Scientist: What is the target, and what does the starting design look like?

Colleague: The target is a peptidyl-prolyl cis-trans isomerase from Desulfofervidus auxilii, possibly one domain of it. Enzymes of this family speed the flipping of the peptide bond before proline.
Target sequence: MKVGANTMVEIEYTVTLDSGEVVEGGEQAARYSFIFETGQIFPALERKLKDLEPGDTTEVTLAPVEAFGEIKSELMKKVPLSEFPPGLEIEIGHMYRTVDSRGNPMYFSVKEKDEQEALLDFNHPLAGKTLHFKVLITNVRPATSEELAKASSRCMPNEGCSSCSGCE
Starting design, a 71-residue minibinder: GPPPPAPYKGLSLRQLLAIRNANRAFLERGGDESIYRPIEPVTAETFSDADAERVIRELRARYAGKRVRLN

Structure prediction before any mutation:
């Protein structure tokens, strides 16, 4: 069966950066399954998977705008260390979760710190990175009605969600 | 000595995809949103598949019916 509309696609993949660093995969394959054209992976990657069959491989390079976006300097914010819980060690390069004024989760990493302040980076951890995917199609089957219903409820309302009519 | 760890280290693609739009309110306000407590570290152990699904569900409810662009 070929990858296409209303199919459940199972892949093995490796993701590397321009530096050669392996984000995930490599010697121990990473696996992912998704319903085609439901916003569960990058559109530019999906376009390369269309019409492939189990056993087919492909390599796809995603520029930052096709992946996790460009770095924006306005998403870096200095905060006093007093904003952090007294028992929490603040470490450069580590990622933290907090909430906004409405209780929604927000994620940041610590870029720099001194004795009084920390520079927080609210960019996605892979913002500005080119992603190199090596993909093997391991299975393609018709999606079940339950899976299709669930995929409609998981569609993200953003610029990449054009294939998910009725996303909420 | 070794460089500081990259913030994506230890996170799967599934986890990274789940949080790709989490900071939407911050992005919309140009970074003018206040940081509130609690604050906690994010690791592979503290960010389960259930957490990833919850983040996606909350973002869907927050932006239901709206079209937004990411940078």

Scientist: How does it sit?

Colleague: Binder helix 1 lies across the target, with L13, L16, L17, I19 and F26 against mostly greasy or aromatic residues such as F42, F68, Y107 and L126. The binder loop from E33 to V42 runs beside the target strand M95 to D100, trading backbone hydrogen bonds with it. The N-terminal loop reaches P125 and E21, and helix 2 touches the rim near N104 and R154. Structures and effects alike are computed: with nothing measured in a lab, each effect is called from how a structure prediction model rates the interface.

Scientist: First round: F47I in a binder loop and E53W on helix 2. What happens?

Colleague: The pair is predicted to be neutral, so the working design stays as it is. I47 still rests on the target's Y107, as F47 does. W53 loses E53's salt bridge with the target's R154 and finds no lasting partner. That bridge, out on the rim, probably contributes little.

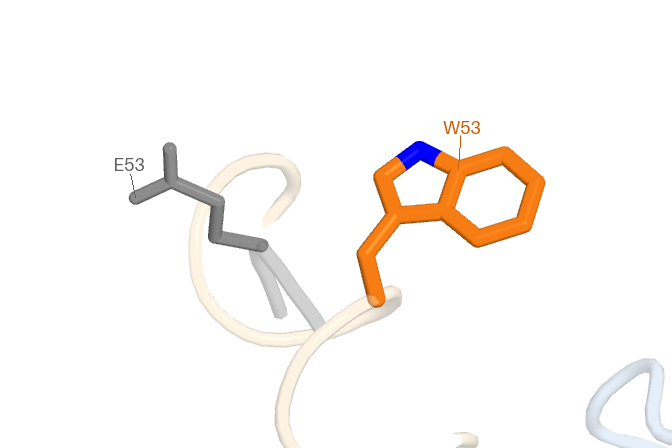
E53W, old side chain gray and new one orange; no target residue, blue in these views, is close enough to be drawn. Here and below, any dashes link polar atoms that lie close in one sampled model; only those that persist from model to model count as bonds in the text.

Scientist: Next, N23E on helix 1 with I39L in the strand-side loop?

Colleague: This round is expected to hurt badly, and neither mutation is kept. In the working design, N23's side chain hydrogen-bonds to the backbone of the target's Y107 and F122, while I39 sits among F84, P85, L88 and Y96. The variant has no reliable predicted placement, so its contacts can't be read. A negative charge at 23 may suit this spot poorly, but the round doesn't separate the two.

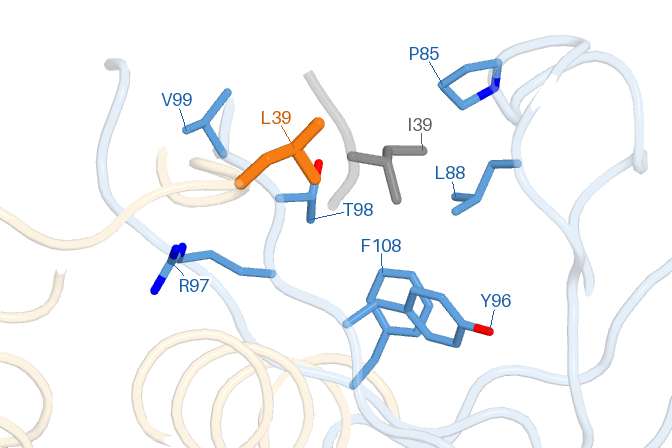
I39L, shown with target residues P85, L88, Y96, R97, T98, V99 and F108.

Scientist: And D32N with S34A, both in the loop after helix 1?

Colleague: Together they are predicted to be beneficial, and the working design now carries both. The contacts hardly say why. N32 only brushes the target's K77, where D32 has no lasting contact, and A34 keeps most of the light touches S34 makes around V99 and M106. R37 even loses a hydrogen bond to the backbone of S82.

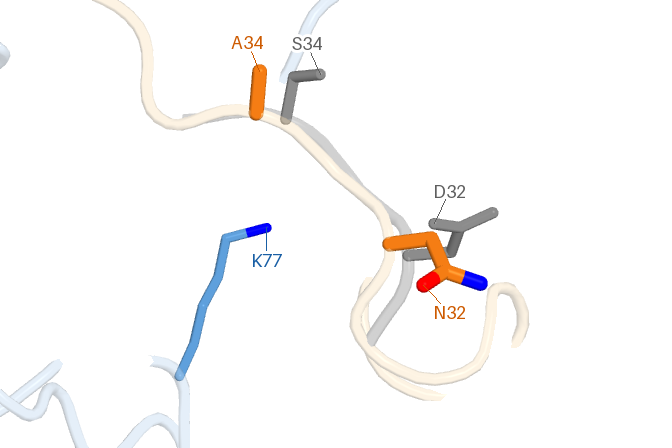
S34A and D32N, with target residue K77.

Scientist: Staying in that loop, what about E33D plus Y36F?

Colleague: Binding is predicted to improve, and both mutations are carried forward. Y36 lies along the target's V99, D100 and S101; F36 turns instead into a cluster of V79, F84, F108, L120 and F122. D33 keeps a hydrogen bond to S101 and adds a backbone pairing there, despite sitting near the like-charged D100. An aromatic ring without a hydroxyl plausibly suits that greasy cluster, though the gain belongs to the pair.

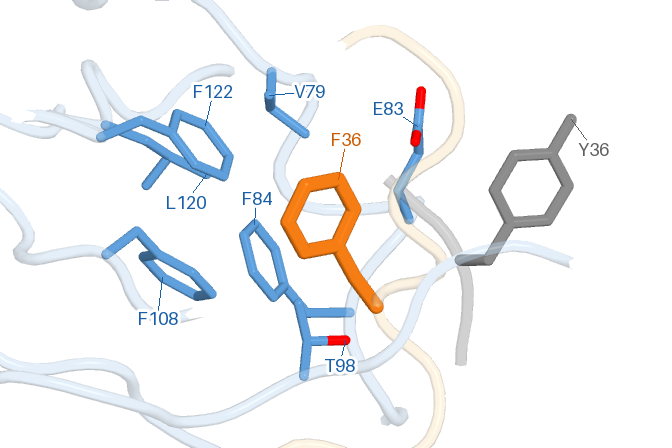
Y36F, with target residues V79, E83, F84, T98, F108, L120 and F122.

Scientist: Does D33E, reversing that change, matter when K66R comes with it?

Colleague: The combination is predicted to be deleterious, so D33 and K66 stay. E33 still hydrogen-bonds to the target's S101 but loses the backbone pairing and the close packing on D100 and S101. R66 ends up near the target's R102, a like charge. The longer acid may fit less neatly beside S101, but R66 could share the blame.

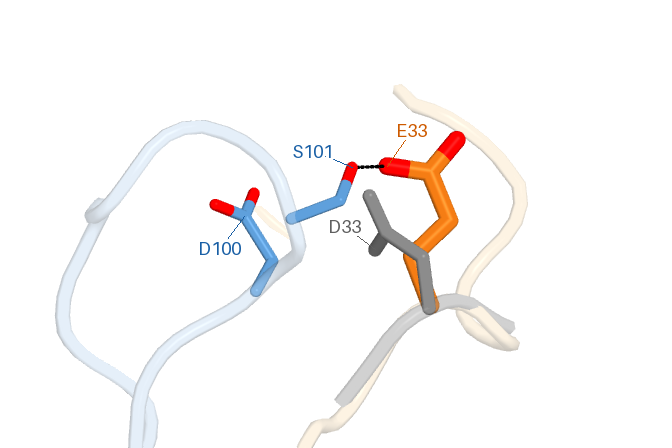
D33E, with target residues D100 and S101.

Scientist: What do I35Y, in the same loop, and R60N, on helix 2, do?

Colleague: They are expected to make a weaker binder, and the working design is unchanged. I35 pairs backbone to backbone with the target's V99 and also bonds to T98; Y35 keeps only the T98 bond. N60 gives up R60's light touches on Q40, K150 and S153. The lost strand pairing is a likely contributor, though not an isolated one.

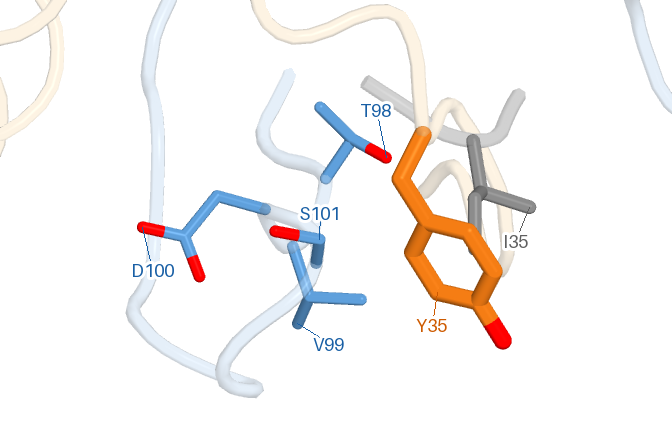
I35Y, with target residues T98, V99, D100 and S101.

Scientist: How does P4K in the N-terminal loop fare alongside F47H?

Colleague: It is predicted to diminish binding, and neither is kept. K4 drops P4's faint contact with the target's I92, G93 and H94. H47 stays on Y107 and even gains a hydrogen bond to it. Elsewhere, R62 loses its hydrogen bond to N104. One more polar contact evidently doesn't rescue the round, and the contacts don't settle which mutation costs more.

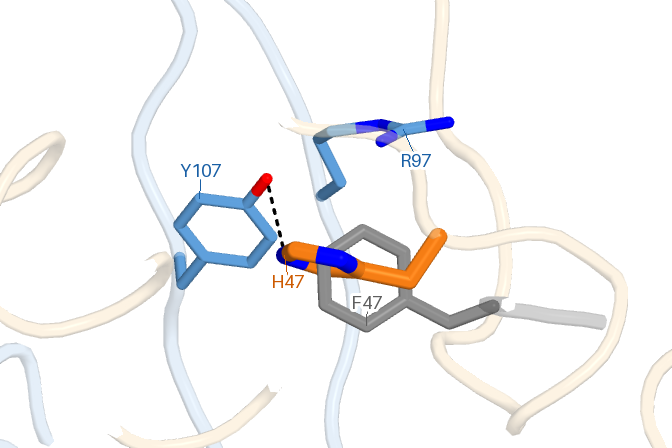
F47H, with target residues R97 and Y107.

Scientist: E40D and R60Y next: a shorter acid in the loop, an aromatic on helix 2?

Colleague: A weaker binder is expected, so E40 and R60 remain. D40 keeps both the salt bridge and the backbone pairing with the target's R97. Y60 finds no lasting contact, and R20 on helix 1 loses its hydrogen bond to the backbone of A67. That loss may contribute, but the contacts give no clean explanation.

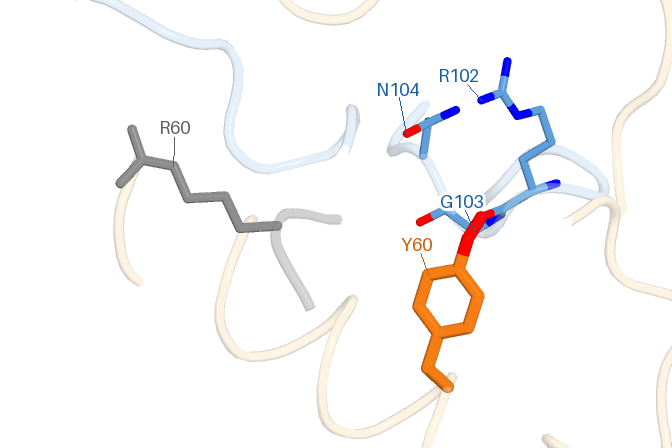
R60Y, with target residues R102, G103 and N104.

Scientist: And S12A at the start of helix 1 with R69Y near the C-terminus?

Colleague: No real change is predicted, and the working design stands. A12 grazes the target's Y13 and E24 just as S12 does. Y69 loses R69's slight contact with N158. Both positions probably sit too far out on the edge to count for much.

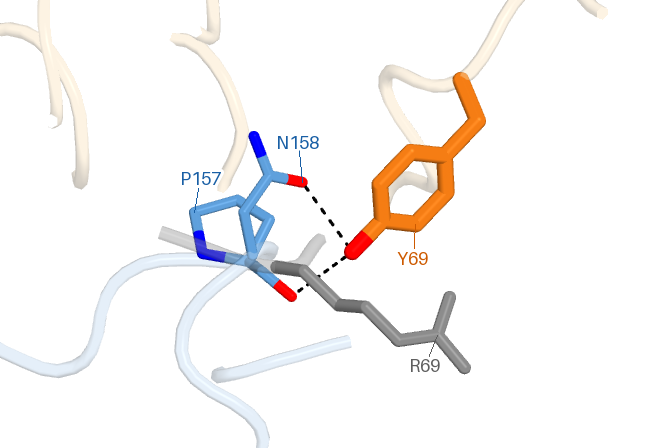
R69Y, with target residues P157 and N158.

Scientist: What if R29S on helix 1 is paired with I39L?

Colleague: The pair is predicted to hurt, and it is not adopted. R29 makes a salt bridge with the target's D100 and lies against N104; S29 swaps these for a hydrogen bond to R102. L39 keeps its neighbors F84, L88, Y96 and F108 and adds P85. Losing the opposite-charge partner of D100 is one plausible cause, with L39 not cleared.

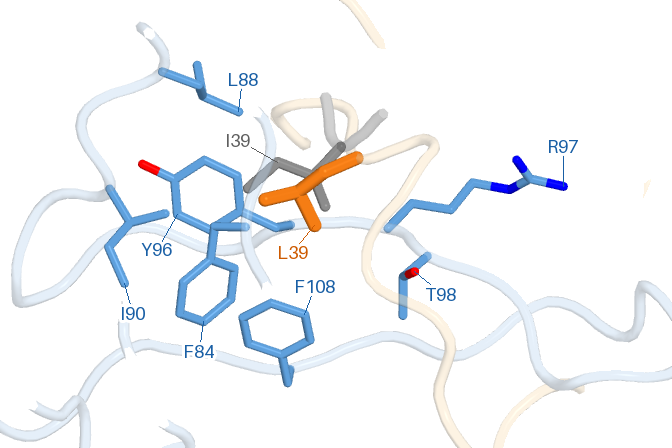
I39L, with target residues F84, L88, I90, Y96, R97, T98 and F108.

Scientist: N23 comes up again, as N23M, with R67Y in the C-terminal loop. The effect?

Colleague: Neutral, by prediction, so nothing is carried forward. M23 gives up both side-chain hydrogen bonds to the backbone of the target's Y107 and F122, but lies against Y107, N123 and H124. Y67 loses only R67's faint contacts near C161. Greasy contact at 23 may roughly offset the lost hydrogen bonds.

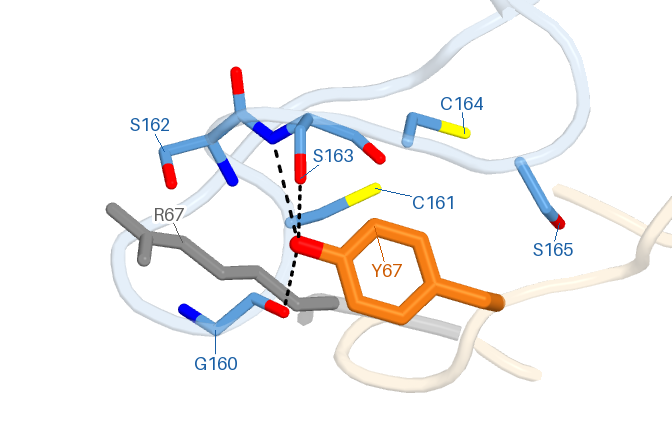
R67Y, with target residues G160, C161, S162, S163, C164 and S165.

Scientist: Now two trims: I19V on helix 1 and F47L in the loop?

Colleague: They are predicted to be deleterious, and the working design keeps I19 and F47. V19 still meets the target's M95, Y107 and H124, and L47 still meets Y107. The binder settles differently, though, and G31 loses its backbone hydrogen bond to K77. Smaller side chains may fill the space less well, but the contact lists alone don't show it.

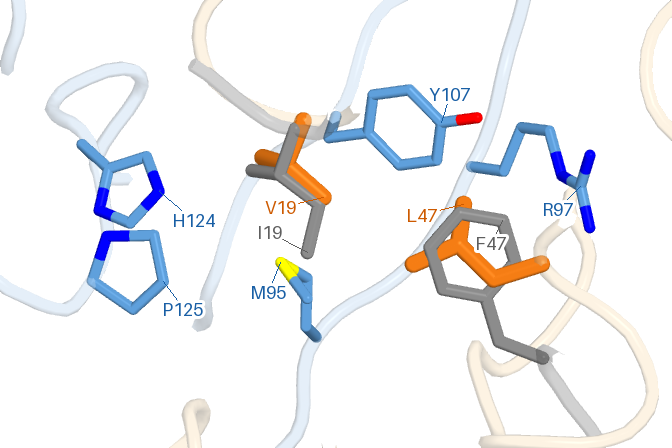
I19V and F47L, with target residues M95, R97, Y107, H124 and P125.

Scientist: And going larger, with P5F and L13Y?

Colleague: A much weaker binder is expected, so both are dropped. Oddly, contacts increase: F5 reaches the target's G93, S109 and K111, and Y13 adds I41, F133 and a side-chain hydrogen bond to the backbone of F42. L13's backbone bond to Y13 of the target goes, as does L17's packing on F68. Extra bulk may disturb the helix's fit, but the contacts don't really explain so large a drop.

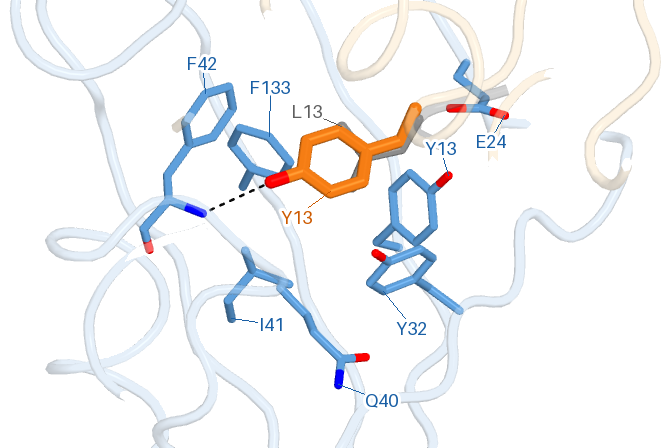
L13Y, with target residues Y13, E24, Y32, Q40, I41, F42 and F133.

Scientist: What does D33H do, together with R60W?

Colleague: Predicted binding diminishes, and D33 and R60 stay. H33 loses D33's hydrogen bonds to the target's S101, keeping only a light touch there. W60, by contrast, gains S153, R154 and M156. The lost bonds at S101 are the likelier cost, since helix 2 gains contacts, yet the mutations are not tested apart.

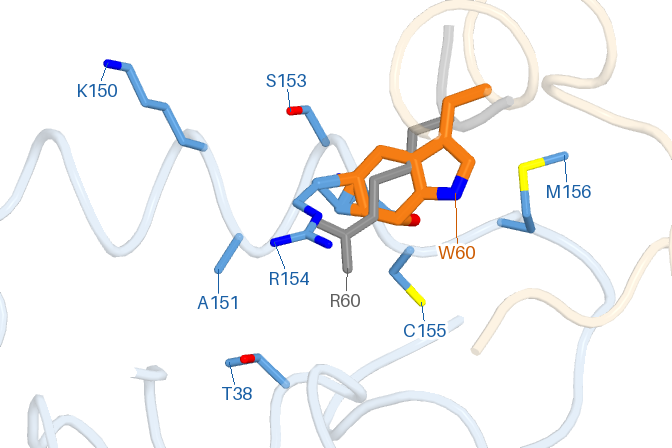
R60W, with target residues T38, K150, A151, S153, R154, C155 and M156.

Scientist: How about E28P within helix 1 and F36M in the loop?

Colleague: This is expected to hurt a great deal, and the working design is untouched. M36 leaves the target's V79, F84, F108, L120 and F122 and lies along V99 and D100, much where Y36 once does. Position 28 touches nothing lasting either way, but proline tends to break helices. Either change could be responsible.

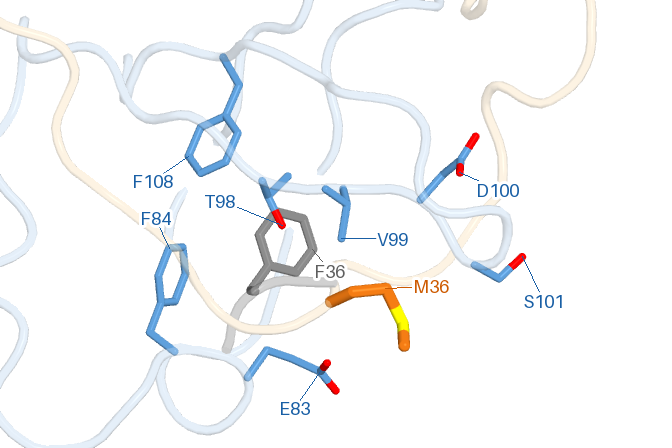
F36M, with target residues E83, F84, T98, V99, D100, S101 and F108.

Scientist: A34L with P38A, then?

Colleague: The two are predicted to boost binding, and both join the working design. A34 only skims the target; L34 presses on T98, M106 and F122. A38 trades P38's slight contact with P85 and T98 for one with R97. Filling a greasy spot with a larger greasy side chain is a reasonable explanation, although P38A comes along with it.

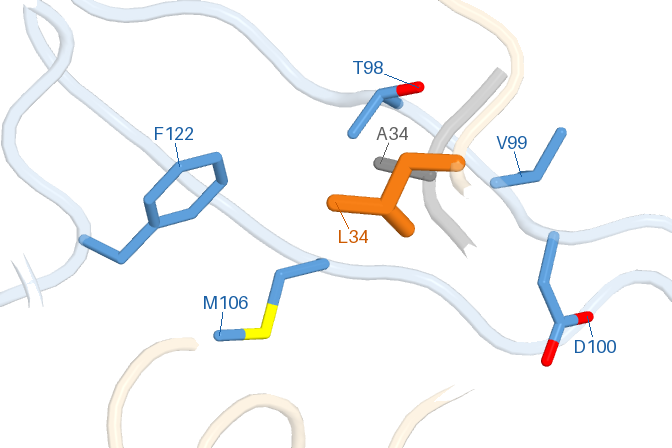
A34L, with target residues T98, V99, D100, M106 and F122.

Scientist: And I19P on helix 1 with R37E in the loop?

Colleague: Binding is predicted to fall sharply, so neither is kept. R37 hydrogen-bonds to the backbone of the target's S82 and F84, pairs with E83 through its own backbone, and leans on P86; E37 only grazes P85. P19 keeps just a trace of H124. A negative charge near E83 is probably unwelcome, and a proline inside the helix may be as harmful.

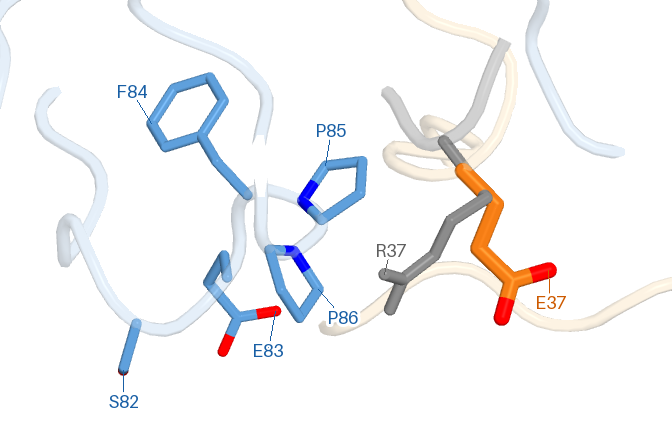
R37E, with target residues S82, E83, F84, P85 and P86.

Scientist: What about two tryptophans, R20W on helix 1 and I39W in the loop?

Colleague: They are predicted to be deleterious, and the working design stays put. W39 keeps all of I39's target neighbors and adds I90. W20 still covers F68 and H124 but loses R20's hydrogen bond to the backbone of A67. That lost polar contact may matter, though W39 can't be excluded.

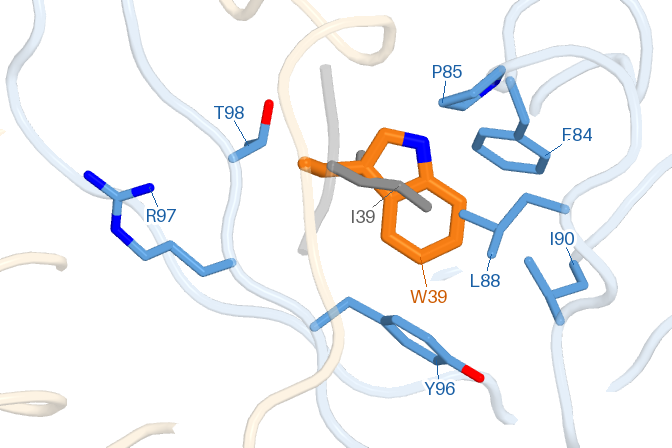
I39W, with target residues F84, P85, L88, I90, Y96, R97 and T98.

Scientist: So which design is the overall best?

Colleague: The one formed when A34L and P38A join. Against the start it carries D32N, E33D, S34L, Y36F and P38A, and is predicted to be a far stronger binder.
Final sequence: GPPPPAPYKGLSLRQLLAIRNANRAFLERGGNDLIFRAIEPVTAETFSDADAERVIRELRARYAGKRVRLN

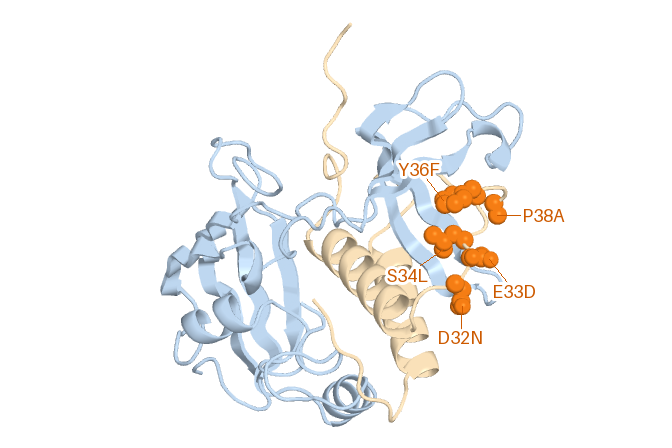
The whole final complex, target pale blue and binder pale orange, with side chains that differ from the start as orange spheres.

Scientist: What does this target want from a binder?

Colleague: The predictions favor a loop that pairs with the target strand M95 to V99 and feeds greasy side chains into the surface beside it. Position 36 favors phenylalanine among V79, F84, F108, L120 and F122, and position 34 favors leucine against T98, M106 and F122. At 39, isoleucine is the safe choice: leucine and tryptophan appear only in losing rounds, always with a partner. At 33, aspartate beside S101 does better than glutamate or histidine, again in paired rounds.

R37 looks worth keeping for the backbone of S82 and F84, as does E40 for R97. On helix 1, L13 and I19 favor their original greasy side chains, and R20 its bond to A67. Position 23 tolerates asparagine or methionine, while glutamate is suspect.

Avoid prolines inside helix 1: both rounds containing one are predicted to be much worse, though each has a second mutation. The rim at 12, 53, 67 and 69 seems forgiving. R60 is less clear, since all its replacements fall in losing rounds. And don't simply count contacts: P5F with L13Y gains several and is still expected to bind far more weakly.